Nanobody mutants against a YjbQ family protein

Target, a YjbQ family protein from Eubacteriales: MPSFDFSIETQQGEWVNVSDKVRTAAALSRIEDGLCVIDCPYLDAAVVISDSDEAQAKSMEREWDGVFKNMPQETAARLKAAMLGGAKTILIEHGKLFLRREQAVYLCEFGQAQERMLFIKVVGS

Starting nanobody, numbered sequentially rather than by an antibody scheme: QVQLVESGGGLVQAGGSLRLSCAASGRTFSRLSYGWFRQAPGKEREFVAAIGWSGISIYYADSVKGRFTISRDNAKNTVYLQMNSLKPEDTAVYYCAAKDPRGPLRKIENYAYWGQGTQVTVSS

Modelled complex:
Amino acid sequence: MPSFDFSIETQQGEWVNVSDKVRTAAALSRIEDGLCVIDCPYLDAAVVISDSDEAQAKSMEREWDGVFKNMPQETAARLKAAMLGGAKTILIEHGKLFLRREQAVYLCEFGQAQERMLFIKVVGS
Amino acid sequence: QVQLVESGGGLVQAGGSLRLSCAASGRTFSRLSYGWFRQAPGKEREFVAAIGWSGISIYYADSVKGRFTISRDNAKNTVYLQMNSLKPEDTAVYYCAAKDPRGPLRKIENYAYWGQGTQVTVSS
Repeated sequence: MPSFDFSIETQQGEWVNVSDKVRTAAALSRIEDGLCVIDCPYLDAAVVISDSDEAQAKSMEREWDGVFKNMPQETAARLKAAMLGGAKTILIEHGKLFLRREQAVYLCEFGQAQERMLFIKVVGS
Repeated sequence: QVQLVESGGGLVQAGGSLRLSCAASGRTFSRLSYGWFRQAPGKEREFVAAIGWSGISIYYADSVKGRFTISRDNAKNTVYLQMNSLKPEDTAVYYCAAKDPRGPLRKIENYAYWGQGTQVTVSS
């Protein structure tokens, strides 16, 4: 069962497009049919599948600001991460990810600038 | 617990090469990330290279990029540091270290397990 870890340098509040790492892991796995699991196991970061246009993907954050404005930053970060989730699963069919060209995978940093580890496991069917 | 034992150090002339080995004992080799650190006399221990749990994420200190190569062999429970084009300023005790894969690779404080070190001396 192929497993991958990637080190991602983040800035506070950044949505880092990690789609190239997901595609790399899927390709290196050589799995034709199965599941690609993407995991960022931190209380204040998330993995999101959203618009491949980064400006559109990031614009969703402005819609949230009112929801979290009256709480400490640490609490808001953890709630955002919990709501969005730390893991996503994408199907692999005929050696291709079920990721549309209008979609991208993001690592969302809700804490301070730091090194985050992104884990990917590919499971064949 | 994991125990780490370095070997392969010694005296070498500038421009030469050495290969350091870090033998890990215990059942957890493949579940860990590894790094090499070094300490010259009178200096703080500094990061040299790290390799992630899967072997995909590899990082080097700027001072060694292009000259040093870290690798891991899960079948032999061994981490290697191939050191080429050695310079006198590479003289130090080299330490192998291991950490939980979920923390940062390049920060010394994230490394929980340490070897005793092997001396590398590069003469001019």

All structures and changes in binding described here were predicted by computation, and none was measured.

Mutant 1. Arg106Lys exchanged one positive side chain for another in the binder's CDR3. The starting design had no reliable placement on the target, so Arg106 had no assignable partners. Predicted binding was essentially unchanged, and the starting design remained the current lead. The lysine version could not be placed with confidence either.

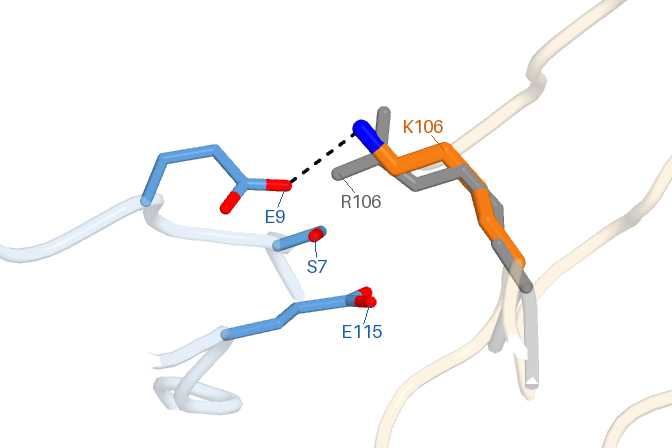
Arg106Lys near target Ser7, Glu9 and Glu115, with the old side chain in gray, the new one in orange and target residues in blue. In every panel, a dashed line is a polar contact in that particular model; a bond that most other predictions lack is treated as absent in the text.

Mutant 2. Gly52Lys in CDR2 was combined with Pro101Tyr and Arg106Tyr in CDR3, all at positions without established contacts. Predicted binding was weaker, and the current lead was kept. No dependable binding mode emerged, so contacts could not explain the decline.

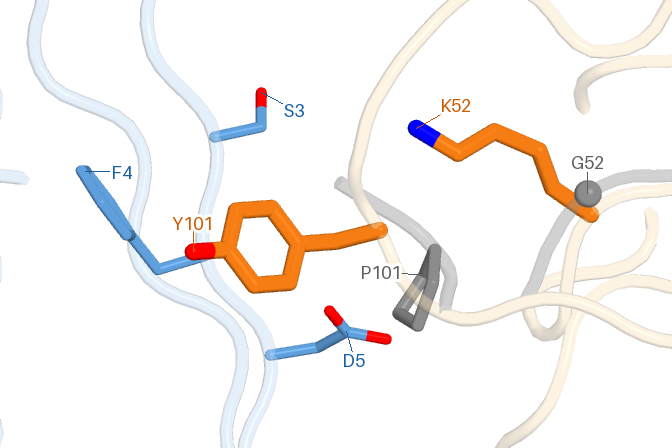
Pro101Tyr and Gly52Lys with target Ser3, Phe4 and Asp5, the old binder laid onto the new pose.

Mutant 3. Gly52Asp and Ser57Thr in CDR2, with Leu105Arg in CDR3, added two charges and a methyl group. The partners of the original residues were unknown. By the model, this mutant was less likely to bind, and it was set aside. Its position on the target stayed uncertain, and the loss could not be traced to any one mutation.

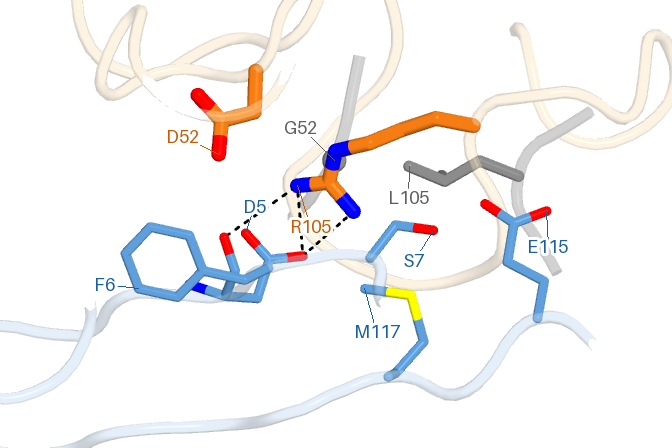
Leu105Arg and Gly52Asp with target Asp5, Phe6, Ser7, Glu115 and Met117.

Mutant 4. Tyr34Met in CDR1 came with Ile56Trp and Tyr59His in CDR2, again replacing residues with no assignable contacts. Predicted binding was stronger, and this mutant became the current lead. A defined interface appeared, with binder Ser57 hydrogen-bonded backbone to backbone with Asp5 on a target strand. Trp56 lay against target Phe4 and the helix residue Leu28, and its backbone bonded to Asp5. His59 only grazed target Ser7 and Glu115, while Met34 had no consistent contact. The broad indole plausibly anchored CDR2 on a hydrophobic patch, although the three mutations were not tested separately here.

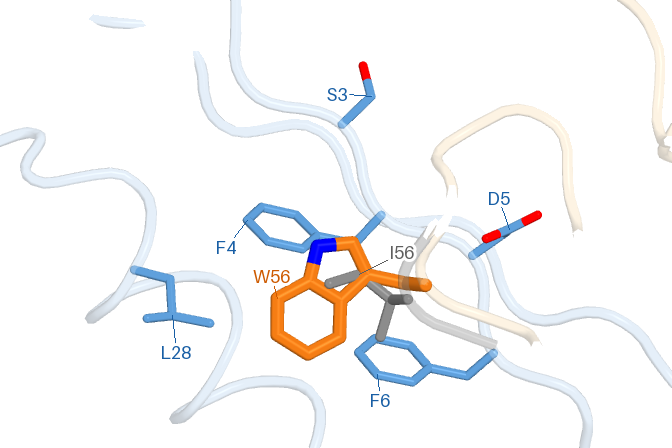
Ile56Trp with target Ser3, Phe4, Asp5, Phe6 and Leu28.

Mutant 5. Gly52Gln, Ser54Asp and Ser57Ile all fell in CDR2. Gly52 had just reached target Asp5. Ser54 had rested on target Ser3 and Phe4 and hydrogen-bonded to Asp5, while Ser57 had paired with Asp5 and touched target Phe6. The set was predicted to be severely damaging and was dropped. The binder lost its defined placement. A carboxylate at position 54 may have repelled target Asp5, or the larger residues at 52 and 57 may have crowded the strand.

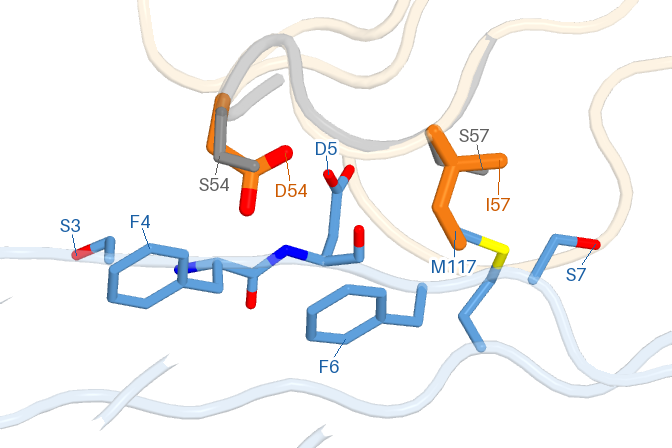
Ser54Asp and Ser57Ile laid onto the earlier design's pose, with target Ser3 through Ser7 and Met117.

Mutant 6. Ser57Phe in CDR2 was paired with Arg102His in CDR3. Ser57 had sat against target Asp5 and Phe6. Arg102 had lain on target Pro41 and Phe119, its backbone bonded to the target loop residue Tyr42. Predicted binding was much weaker, and the current lead stood. No new contacts could be trusted. A phenyl ring might not have fitted where the two backbones met, and histidine might have lacked the reach of arginine.

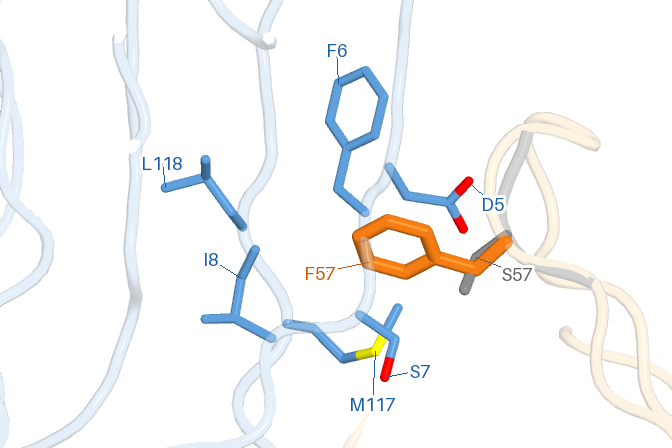
Ser57Phe laid onto the earlier design's pose, with target Asp5 through Ile8, Met117 and Leu118.

Mutant 7. Pro101Leu replaced a CDR3 proline that had rested against target Phe119. This single mutation made the design far less likely to bind, by the model, and it was not kept. The complex no longer had a clear arrangement. Because leucine is also hydrophobic, the result suggested that proline's compact ring or its restraint on the loop backbone was what mattered.

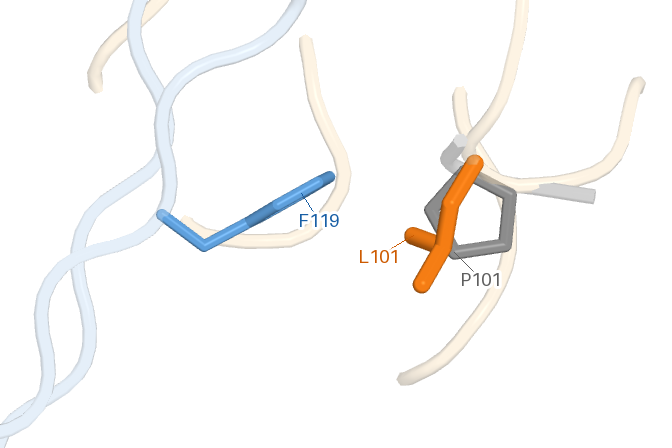
Pro101Leu beside target Phe119.

Mutant 8. Trp56Met and Ser57Lys in CDR2 were joined by Pro104Trp in CDR3. On the target, Trp56 had covered Phe4 and Leu28, Ser57 had met Asp5 and Phe6, and Pro104 had touched Glu115. Predicted binding was far weaker, leaving the current lead in place. The mutant could not be positioned reliably. Loss of the indole surface, a long charged chain at the strand pairing and added bulk in CDR3 were all possible causes.

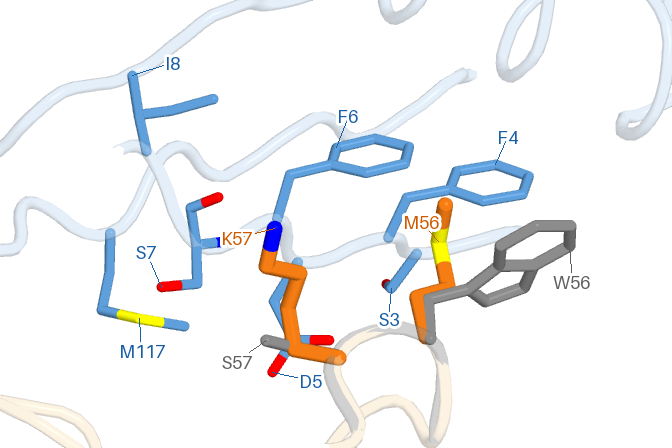
Ser57Lys and Trp56Met laid onto the earlier design's pose, with target Ser3 through Ile8 and Met117.

Mutant 9. Arg102Gln and Gly103Ser altered neighbors in CDR3. Arg102 had contacted target Pro41, Tyr42 and Phe119, and Gly103 had brushed target Met117. The pair was predicted to be damaging and was discarded. The binding mode again became uncertain. As in mutant 6, a shorter, less positive residue at 102 may have suited this surface poorly, but the loss of glycine's backbone freedom could also have contributed.

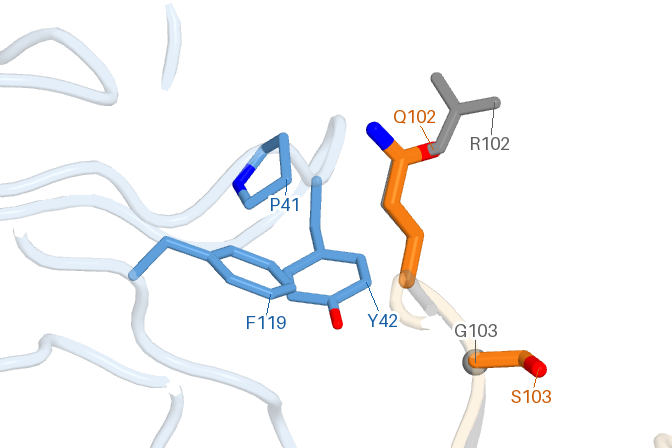
Arg102Gln and Gly103Ser with target Pro41, Tyr42 and Phe119.

Mutant 10. Ser54Tyr enlarged a CDR2 residue that had touched target Ser3 and Phe4 and hydrogen-bonded to both the backbone and side chain of Asp5. The mutation was predicted to be advantageous and was carried into the current lead. Tyr54 spread across target Ser3, Phe4, Asp5 and Phe119, bonding to Lys121 through its hydroxyl and to Asp5 through its backbone. Binder Gly55 gained a backbone bond to target Asp5, and Trp56 bonded to the backbone of target Ser3, although binder Trp53 lost its packing against Ser3 and Asp5. The tyrosine probably helped by spanning two target strands with one side chain.

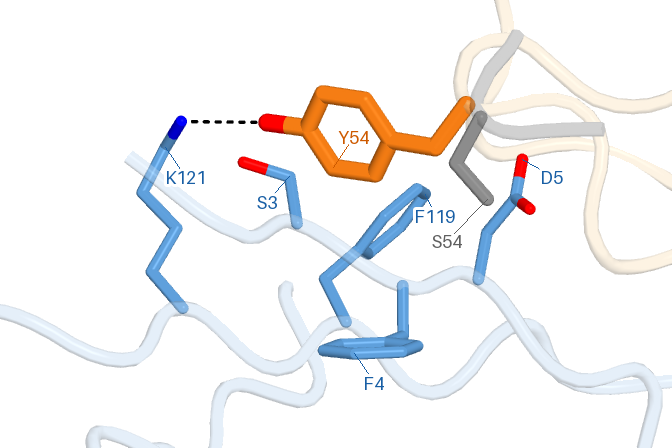
Ser54Tyr with target Ser3, Phe4, Asp5, Phe119 and Lys121.

Mutant 11. Gly55Asn and Ser57Gly removed one CDR2 glycine and introduced another. Both old residues had made backbone bonds to target Asp5, and Ser57 had also touched target Phe6 and bonded to the backbone of Ser7. By the model, binding became much less likely, so neither was kept. No trustworthy interface remained. The turn may have needed glycine at 55, or removing the side chain at 57 may have loosened the strand pairing.

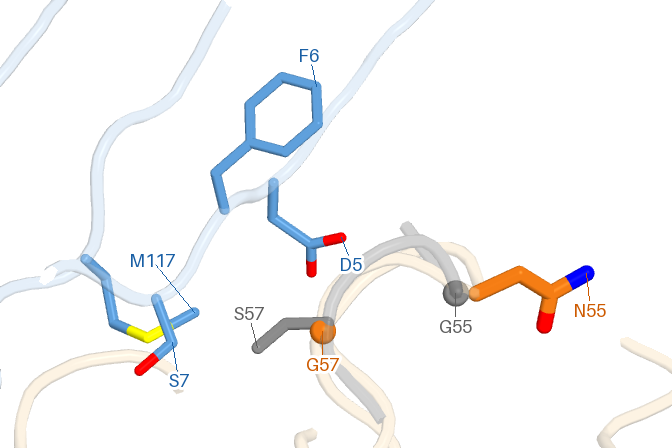
Ser57Gly and Gly55Asn laid onto the earlier design's pose, with target Asp5, Phe6, Ser7 and Met117.

Mutant 12. Pro104Asn replaced the CDR3 proline that had leaned on target Glu115. It was predicted to be tolerated, with no clear gain, and the current lead kept its proline. Asn104 made the same contact. Elsewhere, binder Ser57 gained a hydrogen bond to target Ser7, while binder Trp56 lost its bond to target Ser3. Unlike at position 101, the proline ring seemed dispensable here.

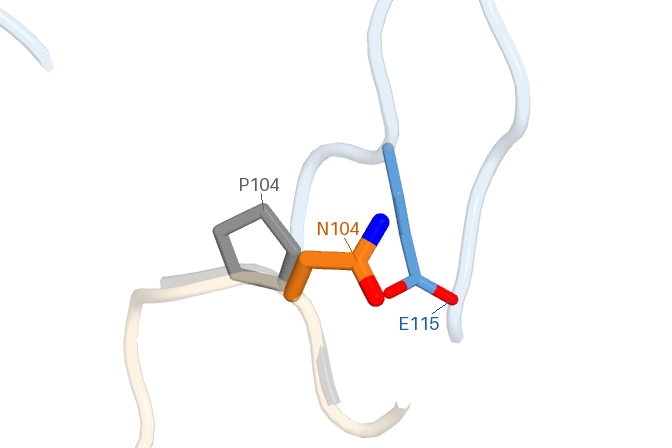
Pro104Asn beside target Glu115.

Mutant 13. Trp56Ile restored the starting residue at this CDR2 position. The tryptophan had covered target Phe4 and Leu28 and hydrogen-bonded to the backbone of Ser3. Predicted binding was much weaker, and Trp56 stayed. Ile56 touched target Phe4 and Phe6 and kept its backbone bond to Asp5, but lost Leu28 and the Ser3 bond. Binder Gly55 also lost its bond to target Asp5. This reversion isolated the value of the tryptophan, which likely lay in its reach to the helix and its ring NH donor.

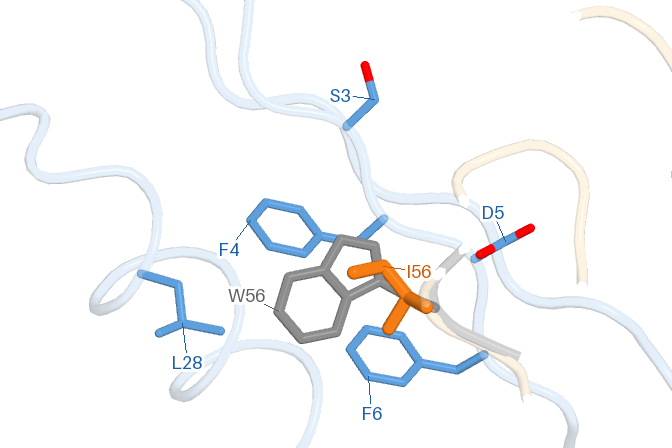
Trp56Ile with target Ser3, Phe4, Asp5, Phe6 and Leu28.

Mutant 14. Tyr54Ser was combined with Ser57Thr in CDR2. Tyr54 had stretched from target Ser3, Phe4 and Asp5 to Phe119 and Lys121, and Ser57 had run along target Asp5 through Ser7. The combination was predicted to be damaging and was not adopted. Ser54 bonded to target Asp5 but reached neither Phe119 nor Lys121, and the bonds that binder Gly55 and Trp56 had gained in mutant 10 disappeared. Thr57 bonded to the target backbone at Asp5, Phe6 and Ser7 and touched Met117, while binder His59 bonded to target Glu115. Losing the tyrosine probably outweighed whatever these additions offered.

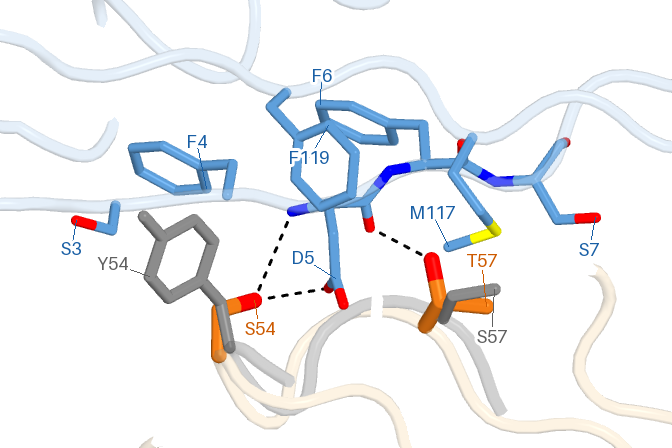
Ser57Thr and Tyr54Ser with target Ser3 through Ser7, Met117 and Phe119.

Mutant 15. Trp53Met was combined with Ser57Thr in CDR2. Trp53 had rested on target Phe119 with a backbone bond to Asp5, and Ser57 had run along target Asp5 through Ser7. Predicted binding was much stronger, and both mutations entered the current lead. Met53 kept the tryptophan's contacts. Thr57 preserved the strand pairing, bonded to the target backbone at Asp5, Phe6 and Ser7, and fitted against Met117. Binder His59 again bonded to target Glu115, while Gly55 lost its bond to target Asp5. Threonine may have added packing while keeping a hydroxyl, and flexible methionine may have let the loop settle. Neither could be credited alone, particularly since Thr57 had also appeared in two mutants with weaker predicted binding.

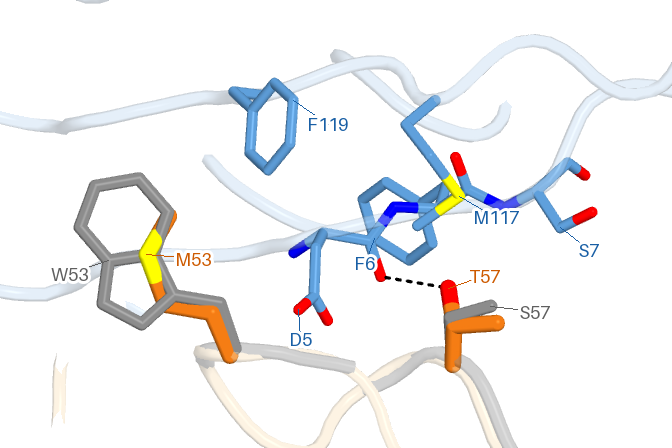
Ser57Thr and Trp53Met with target Asp5, Phe6, Ser7, Met117 and Phe119.

Mutant 16. Lys99Ala removed a charged CDR3 side chain that had made no persistent contact with the target. The design was about as likely to bind, by the model, and the current lead was unchanged. Ala99 found no steady partner either, consistent with a position outside the interface.

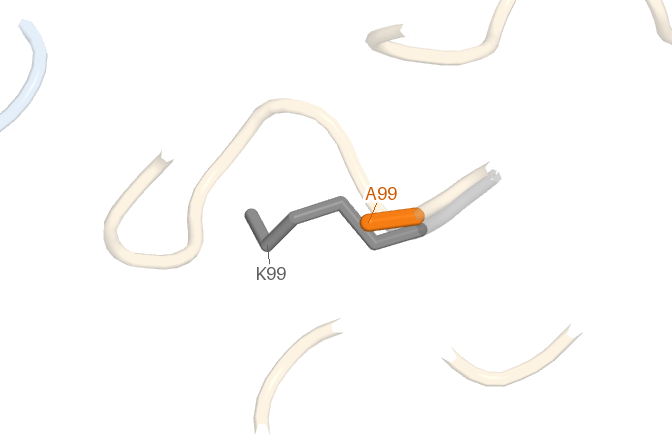
Lys99Ala, with no target residue close enough to be drawn.

Mutant 17. Tyr54Phe in CDR2 came with Gly103Tyr in CDR3. The Tyr54 hydroxyl had bonded to target Lys121, and Gly103 had lightly contacted target Tyr42 and Met117. Predicted binding was weaker, and the mutant was set aside. Phe54 kept the ring contacts but lost the Lys121 bond. Tyr103 only skimmed target Met117, and binder Leu105 lost its backbone bond to target Glu115. The missing hydroxyl, a disturbed CDR3 or both could have been responsible.

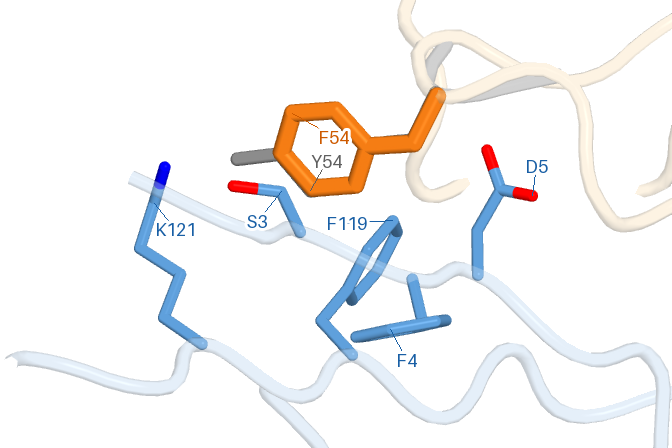
Tyr54Phe with target Ser3, Phe4, Asp5, Phe119 and Lys121.

The best design was mutant 15, carrying Tyr34Met, Trp53Met, Ser54Tyr, Ile56Trp, Ser57Thr and Tyr59His. Its interface was confidently modelled, and its predicted binding was far stronger than that of the starting design.

Final sequence: QVQLVESGGGLVQAGGSLRLSCAASGRTFSRLSMGWFRQAPGKEREFVAAIGMYGWTIHYADSVKGRFTISRDNAKNTVYLQMNSLKPEDTAVYYCAAKDPRGPLRKIENYAYWGQGTQVTVSS

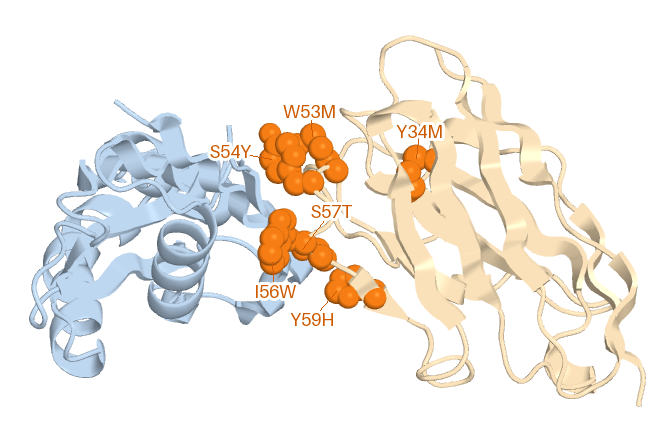
The whole final complex, with the target in pale blue, the binder in pale orange and side chains that differ from the start as orange spheres.

Against this target, the predictions favored a CDR2 paired with the strand around target Asp5. The clearest side-chain preferences were tyrosine at binder position 54, reaching target Phe119 and Lys121, and tryptophan at 56, covering target Phe4 and Leu28. A small hydroxyl-bearing residue suited position 57, best as threonine alongside Met53 and Tyr54, with His59 bonding to target Glu115. In CDR3, the favored design kept Pro101 against target Phe119, Arg102 across target Pro41 and Phe119, and Leu105 on target Met117. Arg106 formed a salt bridge with target Glu9, though it was never varied once the interface was defined. Alanine at 99 and asparagine at 104 were tolerated.

The predictions most directly disfavored isoleucine at 56 and leucine at 101. They also argued against bulky residues or glycine at 57, aspartate at 54, and replacing Arg102 or the glycines at 52, 55 and 103, although that evidence came only from combined mutations.